Student: What is the target?

Tutor: It is the bacterial protein D-alanine--poly(phosphoribitol) ligase subunit 2. The binder is an antibody Fv, with a heavy chain (HC) and a light chain (LC), each numbered sequentially.

Student: Here is the target sequence: MSDELKDIVLKYVIDEYLEDDSEPITYDTPLISGGIVDSFSMVSLKRFLENKYKISIPDDQATPEAFDSVDKIAVLVKKFTKA

And here is the starting antibody: VH: QVQLQQSDAELVKPGASVKISCKASGYDFTLYDIHWVKQKPEQGLEWIGYINPLYGTTKYNEKFKGKATLTADKSSSTAYMQLNSLTSEDSAVYFCKMEPGPYWGQGTTLTVSS VL: DIVMTQSQKFMSTSLGNRVSVTCKASQNIKNAYAWFQQKPGQSPKTLIYSLIPGLSGVPDRFTGSGSGTDFTLTINNVQSEDLAEYFCQQLRSYPRTFGGGTKLEIK

The predicted pose of the binder on its target:
């Protein structure tokens, strides 16, 4: 079953960073290494998630590798929402 | 303290190539993008492109495709911009800058003169 | 490309005054912007970076405001060291684009 968190992240990436005629992305699409999300956009996405889920993600854990796919972002966010 | 230290000014002949360096210190080089900006007097600031040092992913302003090539060396925390087929229109000050963040390199003046 | 327009190329003021430098984006850039100060022969210095409020080494008299298409850098209590050129930049999309600059003169 799809994780609601993953669908929220995926929608945000599509709405904010992709054009209407872009190729579809999936949960495992490379976001940063694939050039869809740059480091500036990564900070914006981090702020969005922190505000939506009322969490604080330490900067040393909000790395390009941790943000390189929807799947990885969901793993990172879940570490802080269970607390 | 975060610092971006660029290579020295260059005086070169038309048709040559040049490679400008931007050495980062005071932060984890792989966590931030390096952007390159061109400034000519009275022509303002032009964005050239960026590189993500962790993955080597680049994006270029279409105006500079074929002119500029961006690379990064993680082991030395240094980003590079190579400019090819130089003409007098390439004479400018070139800056590297960190994004996200407030930090600029000191600039590298390139003079292309016959 | 998103065009960033600074309609005033020159502004003149006196010490202690309040001045506003304006910048207009050709498209909605939401809150993705920055302001830079540049003095002759120097690199730009970032005064305002929308994602990082309260930059170290930037006096509190510099404030940024606006969202969407209209943005303002406000300089309160202008000091002699504020003699410089000021540029806006959009950070919404690629290519990154800059305003043409506003030169502040102090009488």
């Amino acid at each position: 079953m799809s994780d609601e968190l993953k669908d929220i992240v995926l929608k945000y990436v599509i709405d904010e960073y992709l054009e209407d005629d872009s190729e579809p992305i999936t949960y495992d699409t490379p976001l940063i290494s694939g050039g869809i999300v740059d480091s500036f956009s990564m900070v914006s996405l981090k702020r969005f998630l922190e505000n939506k889920y009322k969490i604080s993600i330490p900067d040393d854990q909000a790395t390009p590798e941790a943000f390189d796919s929807v799947d990885k972002i969901a793993v990172l966010v879940k570490k802080f929402t269970k607390a | 303290q975060v610092q971006l230290q660029q290579s020295d000014a260059e005086l070169v002949k038309p048709g040559a190539s040049v490679k400008i360096s931007c050495k980062a210190s005071g932060y984890d080089f792989t966590l931030y993008d390096i952007h390159w900006v061109k400034q000519k007097p009275e022509q303002g600031l032009e964005w050239i492109g960026y590189i993500n040092p962790l993955y080597g992913t680049t994006k270029y302003n279409e105006k500079f495709k074929g002119k500029a090539t961006l690379t990064a060396d993680k082991s030395s925390s240094t980003a590079y911009m190579q400019l090819n087929s130089l003409t007098s229109e390439d004479s400018a000050v070139y800056f590297c800058k960190m994004e996200p963040g407030p930090y600029w390199g000191q600039g590298t003046t390139l003079t292309v003169s016959s | 490309d998103i065009v960033m327009t600074q309609s005033q190329k020159f502004m003149s003021t006196s010490l202690g005054n309040r001045v506003s430098v304006t910048c207009k984006a050709s498209q909605n850039i939401k809150n993705a912007y920055a302001w830079f100060q540049q003095k002759p022969g120097q690199s730009p210095k970032t005064l305002i970076y929308s994602l990082i409020p309260g930059l170290s080494g930037v006096p509190d008299r510099f404030t940024g405001s606006g969202s969407g298409t209209d943005f303002t850098l406000t300089i309160n209590n202008v000091q002699s060291e504020d003699l410089a050129e000021y540029f806006c930049q959009q950070l919404r999309s690629y290519p990154r684009t800059f305003g043409g600059g506003t030169k502040l003169e102090i009488k």

Where is the site?

Tutor: It spans helical residues, including target E16, S39, F40, M42, V43, R47 and P64, and loop residues, including I32, S33, D38 and T63. All structures and binding changes here are computed, not observed. Each variant is compared with the reference, the best design so far.

Student: Is LC Y49R worth pursuing for binding?

Tutor: Yes, it is predicted to bind better. The framework tyrosine rests against target F40, whereas arginine finds no steady partner. HC D33 gains a backbone hydrogen bond to target S39, while LC L51 loses touch with V43. These shifts don't clearly explain the gain, but the variant becomes the reference.

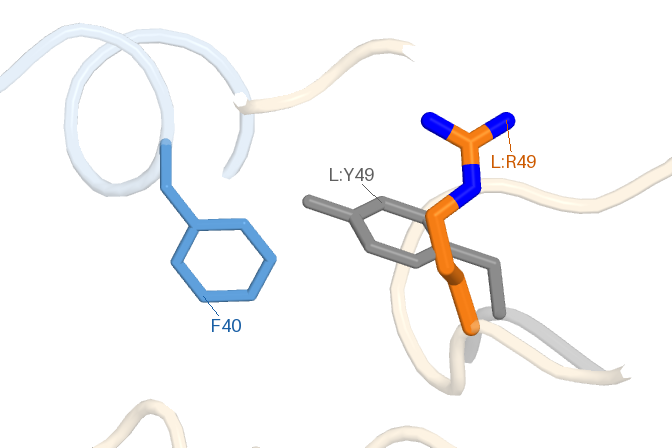
LC Y49R beside target F40, with the old side chain gray, the new one orange and the target blue. Only one of the repeated predictions is pictured each time, with dashes for its possible hydrogen bonds; the description keeps to bonds found in a majority of the models.

Student: How would LC L51V change engagement with the target?

Tutor: Predicted engagement is about the same, so the reference stays. Both side chains lie against target F40, though the variant lacks leucine's backbone hydrogen bond to R47. A smaller hydrophobic residue seems sufficient at this CDR-L2 position.

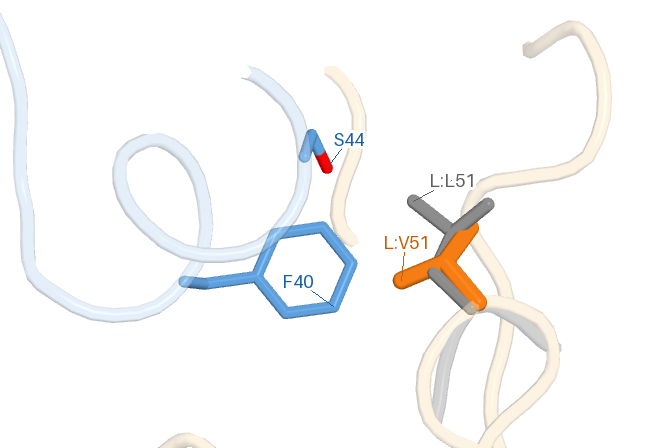
LC L51V with target F40 and S44.

Student: Does HC P100V improve complementarity?

Tutor: Yes, modelled binding improves, and the swap is carried forward. The CDR-H3 proline sits against target S39, F40 and V43, while valine only grazes V43. However, HC Y32 now reaches target S39 and M42, and HC E99 reaches S39. Removing proline's rigid ring may let these neighbours settle closer. That apparently outweighs losing HC T57's packing on target S33 and the hydrogen bonds from HC K59 to G35 and LC L51 to R47.

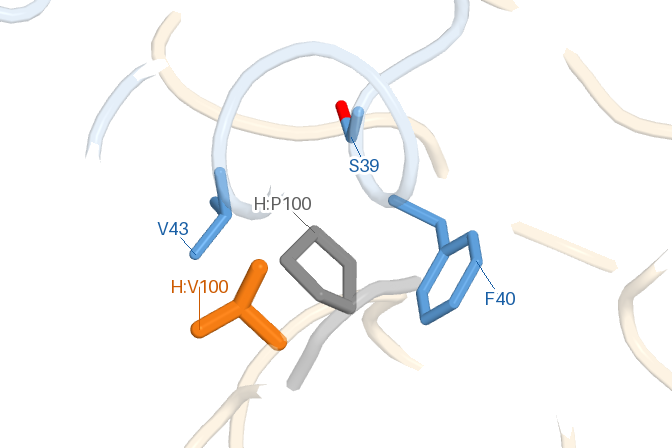
HC P100V with target S39, F40 and V43.

Student: Is LC P53L tolerated without loss of affinity?

Tutor: No, predicted affinity falls. This CDR-L2 proline leans on target R47, which leucine hardly reaches despite being larger. The ring may supply both a close fit and a useful loop shape.

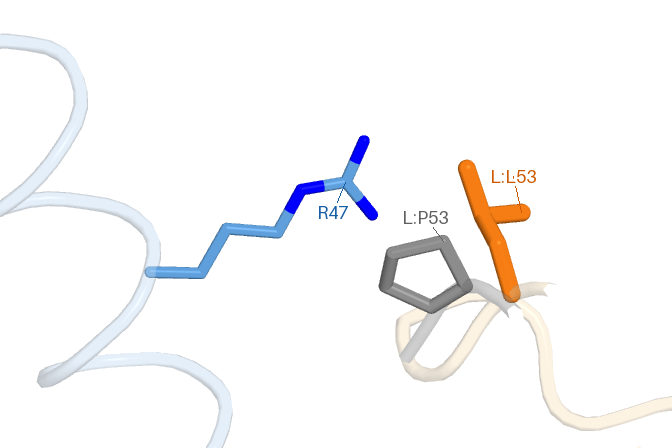
LC P53L with target R47.

Student: Do you think HC E99N pushes affinity up or down?

Tutor: Sharply down, in the prediction. The CDR-H3 glutamate contacts target S39 and F40, though it lies near the like-charged D38. A neutral asparagine might seem a relief, yet the variant cannot be placed reliably on the target. Glutamate's reach or charge may support the arrangement of the loops.

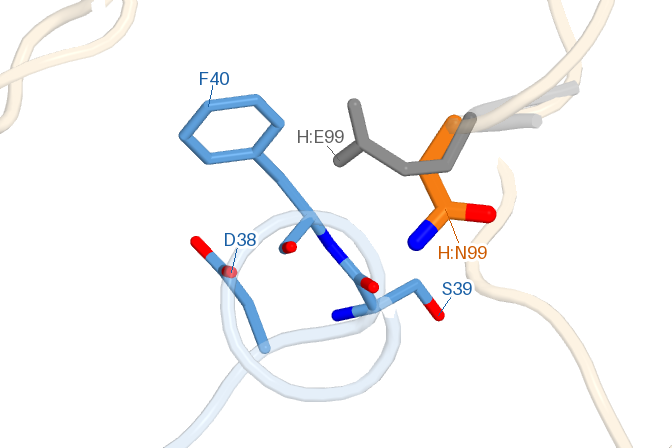
HC E99N laid onto the earlier design's pose, with target D38, S39 and F40.

Student: How does LC P53A look for binding?

Tutor: Poor; computed binding deteriorates. Alanine gives up proline's contact with target R47, and the return of LC L51's backbone hydrogen bond to R47 doesn't compensate. With both a larger and a smaller replacement faring worse, proline's particular shape seems to matter.

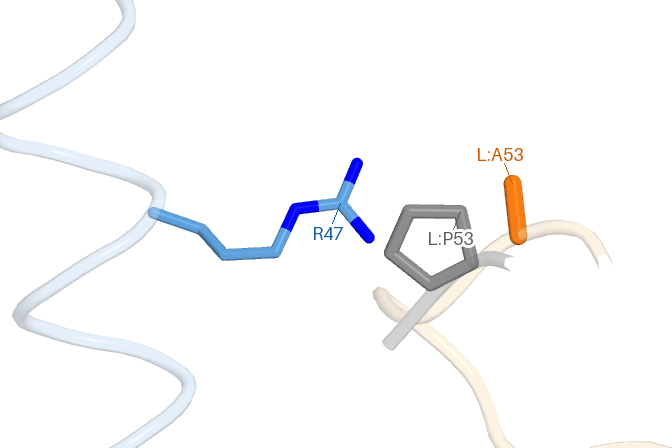
LC P53A with target R47.

Student: Is LC L91G worth pursuing?

Tutor: No, it is predicted to bind far worse. The CDR-L3 leucine presses against target F40, and glycine has no side chain to do so. HC K59 regains its hydrogen bond to the target G35 backbone, but that is probably small recompense for uncovering an aromatic ring and loosening the loop.

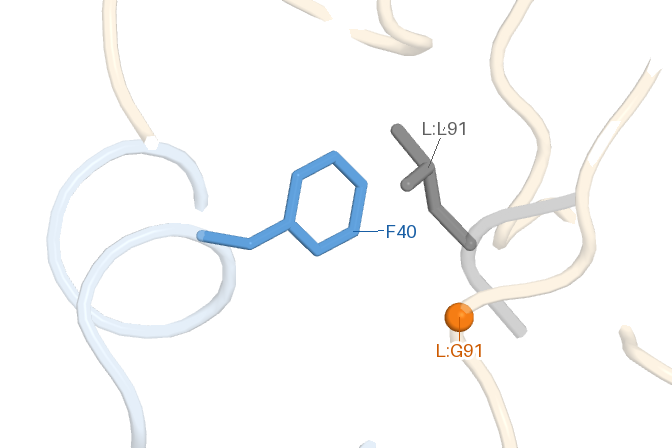
LC L91G with target F40.

Student: What would HC T30L do to engagement?

Tutor: It leaves modelled engagement essentially unchanged, and is not kept. Threonine and leucine both merely brush target P64 from CDR-H1, so the added hydrophobic surface seems to have little to cover.

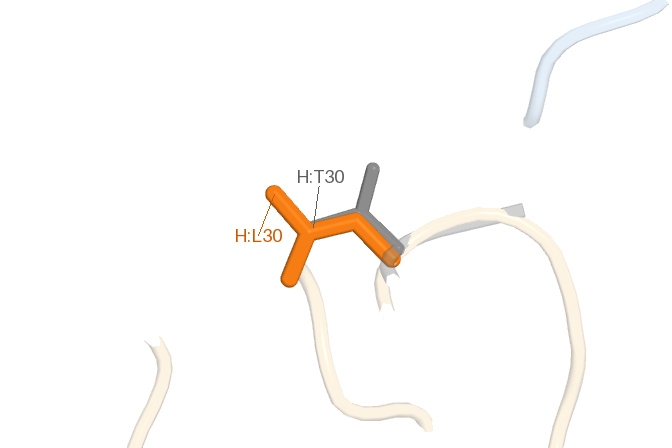
HC T30L, with no target residue close enough to be drawn.

Student: Does HC Y32W make for a better fit?

Tutor: No, predicted binding worsens. The CDR-H1 tyrosine contacts target S39 and M42; tryptophan keeps M42 but trades S39 for V43. The hydrogen bonds from HC K59 to target G35 and LC L51 to R47 return, and HC E99 is no longer close to D38. Those changes sound helpful, so the contacts don't readily explain the loss. The larger ring may simply sit less comfortably.

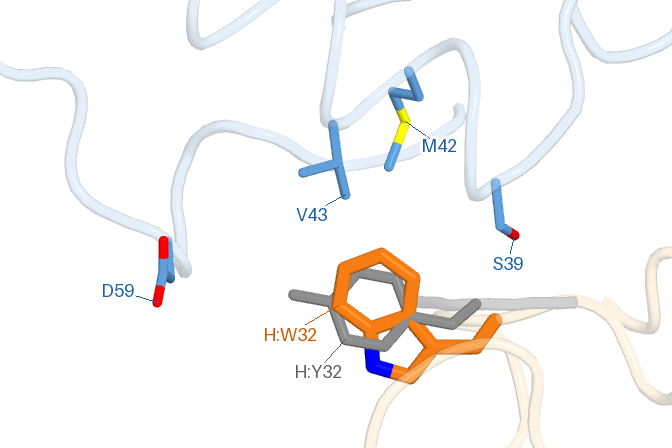
HC Y32W with target S39, M42, V43 and D59.

Student: Can the binder take LC I52L without losing affinity?

Tutor: Yes, expected affinity is about the same, so the reference stands. In CDR-L2, isoleucine touches target F40 and V43, and leucine only V43. The other residues around F40 presumably cover it well enough.

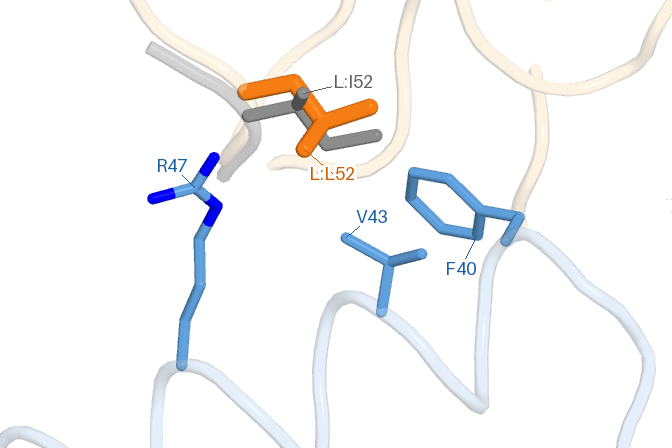
LC I52L with target F40, V43 and R47.

Student: Which way would you say HC T57V moves affinity?

Tutor: Up, by the prediction, and this becomes the reference. The CDR-H2 threonine hydrogen-bonds to the backbone of target S33. Valine has nearly the same shape, with a methyl replacing the hydroxyl, and nestles against S33 instead. A hydroxyl must shed water to form such a bond, so nonpolar contact may be the better bargain here.

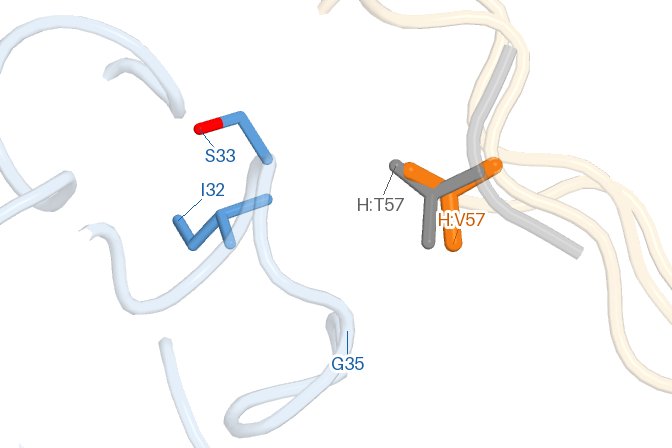
HC T57V with target I32, S33 and G35.

Student: And how does LC S50Y look?

Tutor: Very poor; predicted binding drops steeply. The small CDR-L2 serine only skims target F40, and with tyrosine no dependable binding pose emerges. Another ring near F40 sounds attractive, but there is probably no room for it.

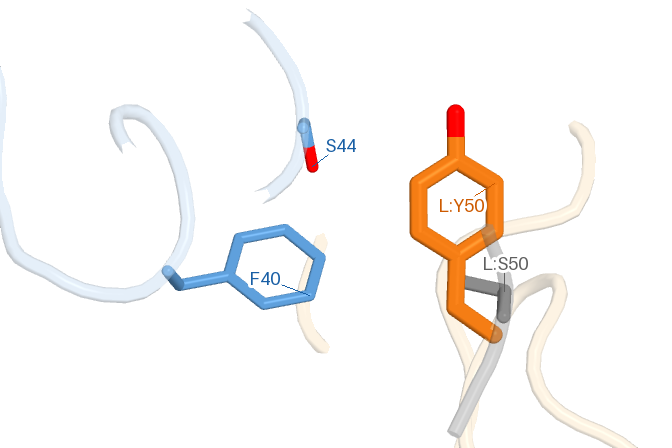
LC S50Y with target F40 and S44.

Student: Is the HC N52E variant worth taking further?

Tutor: No, its computed binding is much worse, and its position on the target is uncertain. The CDR-H2 asparagine lightly touches target I32 and P64. A longer, charged side chain plausibly suits those nonpolar neighbours badly, especially on an already acidic target.

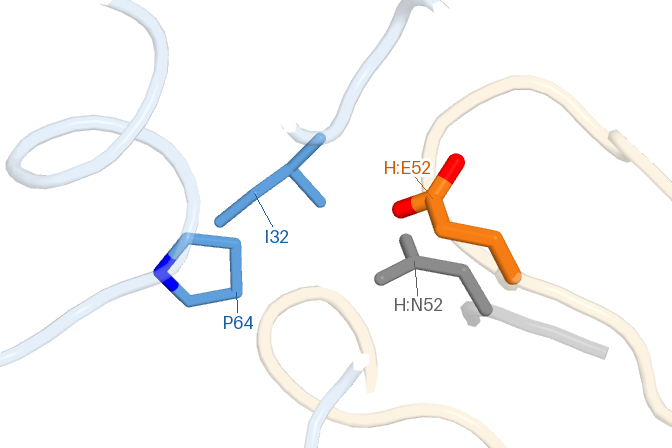
HC N52E laid onto the earlier design's pose, with target I32 and P64.

Student: How would HC D33S affect engagement?

Tutor: It greatly weakens predicted engagement. This CDR-H1 aspartate fits against target S39 and hydrogen-bonds to both its side chain and its backbone. With serine, no trustworthy pose is found. A shorter, neutral side chain probably cannot sustain that network.

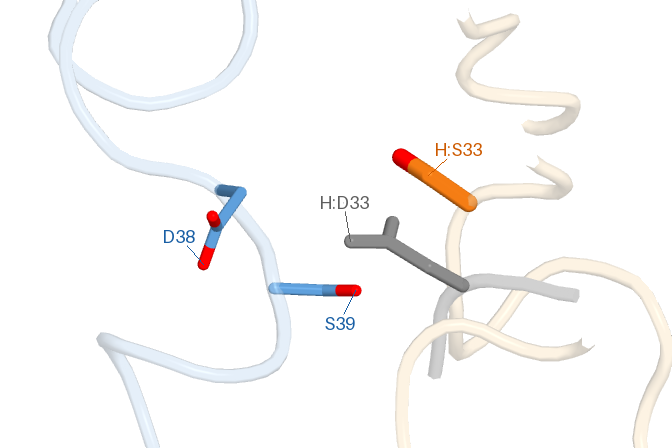
HC D33S with target D38 and S39.

Student: Does LC R49Y improve complementarity?

Tutor: Yes, modelled binding improves, and the swap is kept. In the current reference arginine does lie against target F40, as does the restored tyrosine. LC L51 recovers its contact with target V43, while HC Y32 loses S39. The opposite swap helped before HC P100V and HC T57V were present, so the preference here seems to depend on the rest of the interface.

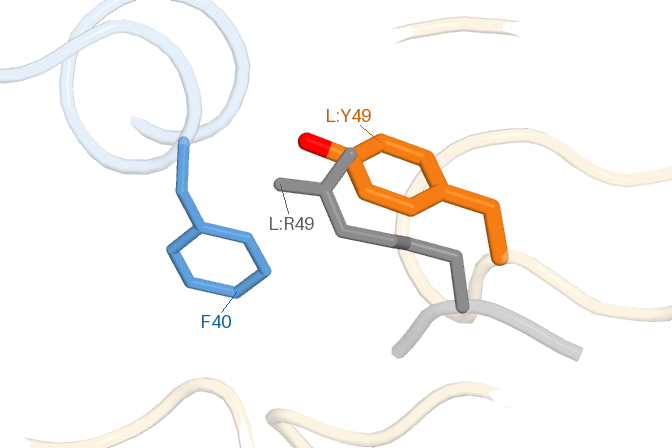
LC R49Y with target F40.

Student: Which design is best overall?

Tutor: That last variant, which differs from the start only by HC P100V + HC T57V. It is predicted to bind far better than the start, with a confidently modelled interface. Its sequence is: VH: QVQLQQSDAELVKPGASVKISCKASGYDFTLYDIHWVKQKPEQGLEWIGYINPLYGVTKYNEKFKGKATLTADKSSSTAYMQLNSLTSEDSAVYFCKMEVGPYWGQGTTLTVSS VL: DIVMTQSQKFMSTSLGNRVSVTCKASQNIKNAYAWFQQKPGQSPKTLIYSLIPGLSGVPDRFTGSGSGTDFTLTINNVQSEDLAEYFCQQLRSYPRTFGGGTKLEIK

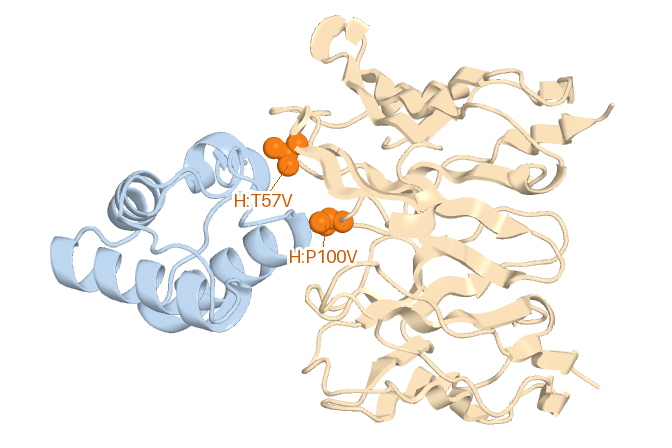
The final complex, with the target pale blue, the binder pale orange and the side chains that differ from the start as orange spheres.

Student: So what does this target want from a binder?

Tutor: The predictions favor hydrophobic cover for target F40 and V43, from LC L91 together with LC A32, Y49, L51 and I52, with some latitude at LC 51 and 52. They favor a hydrogen-bonding aspartate at HC 33 for target S39, with glutamate at HC 99, tyrosine at HC 32 against M42, and proline at LC 53. Valine is preferred to threonine at HC 57, beside target S33, and to proline at HC 100.

The final model also pairs LC K30 with target E16 and LC R96 and Y94 with D38, and sets HC L54 and Y55 against P64, though no swap tests these. The predictions argue against bulky rings at LC 50, tryptophan at HC 32, glutamate at HC 52, and trimming the side chains at HC 33, HC 99 or LC 91.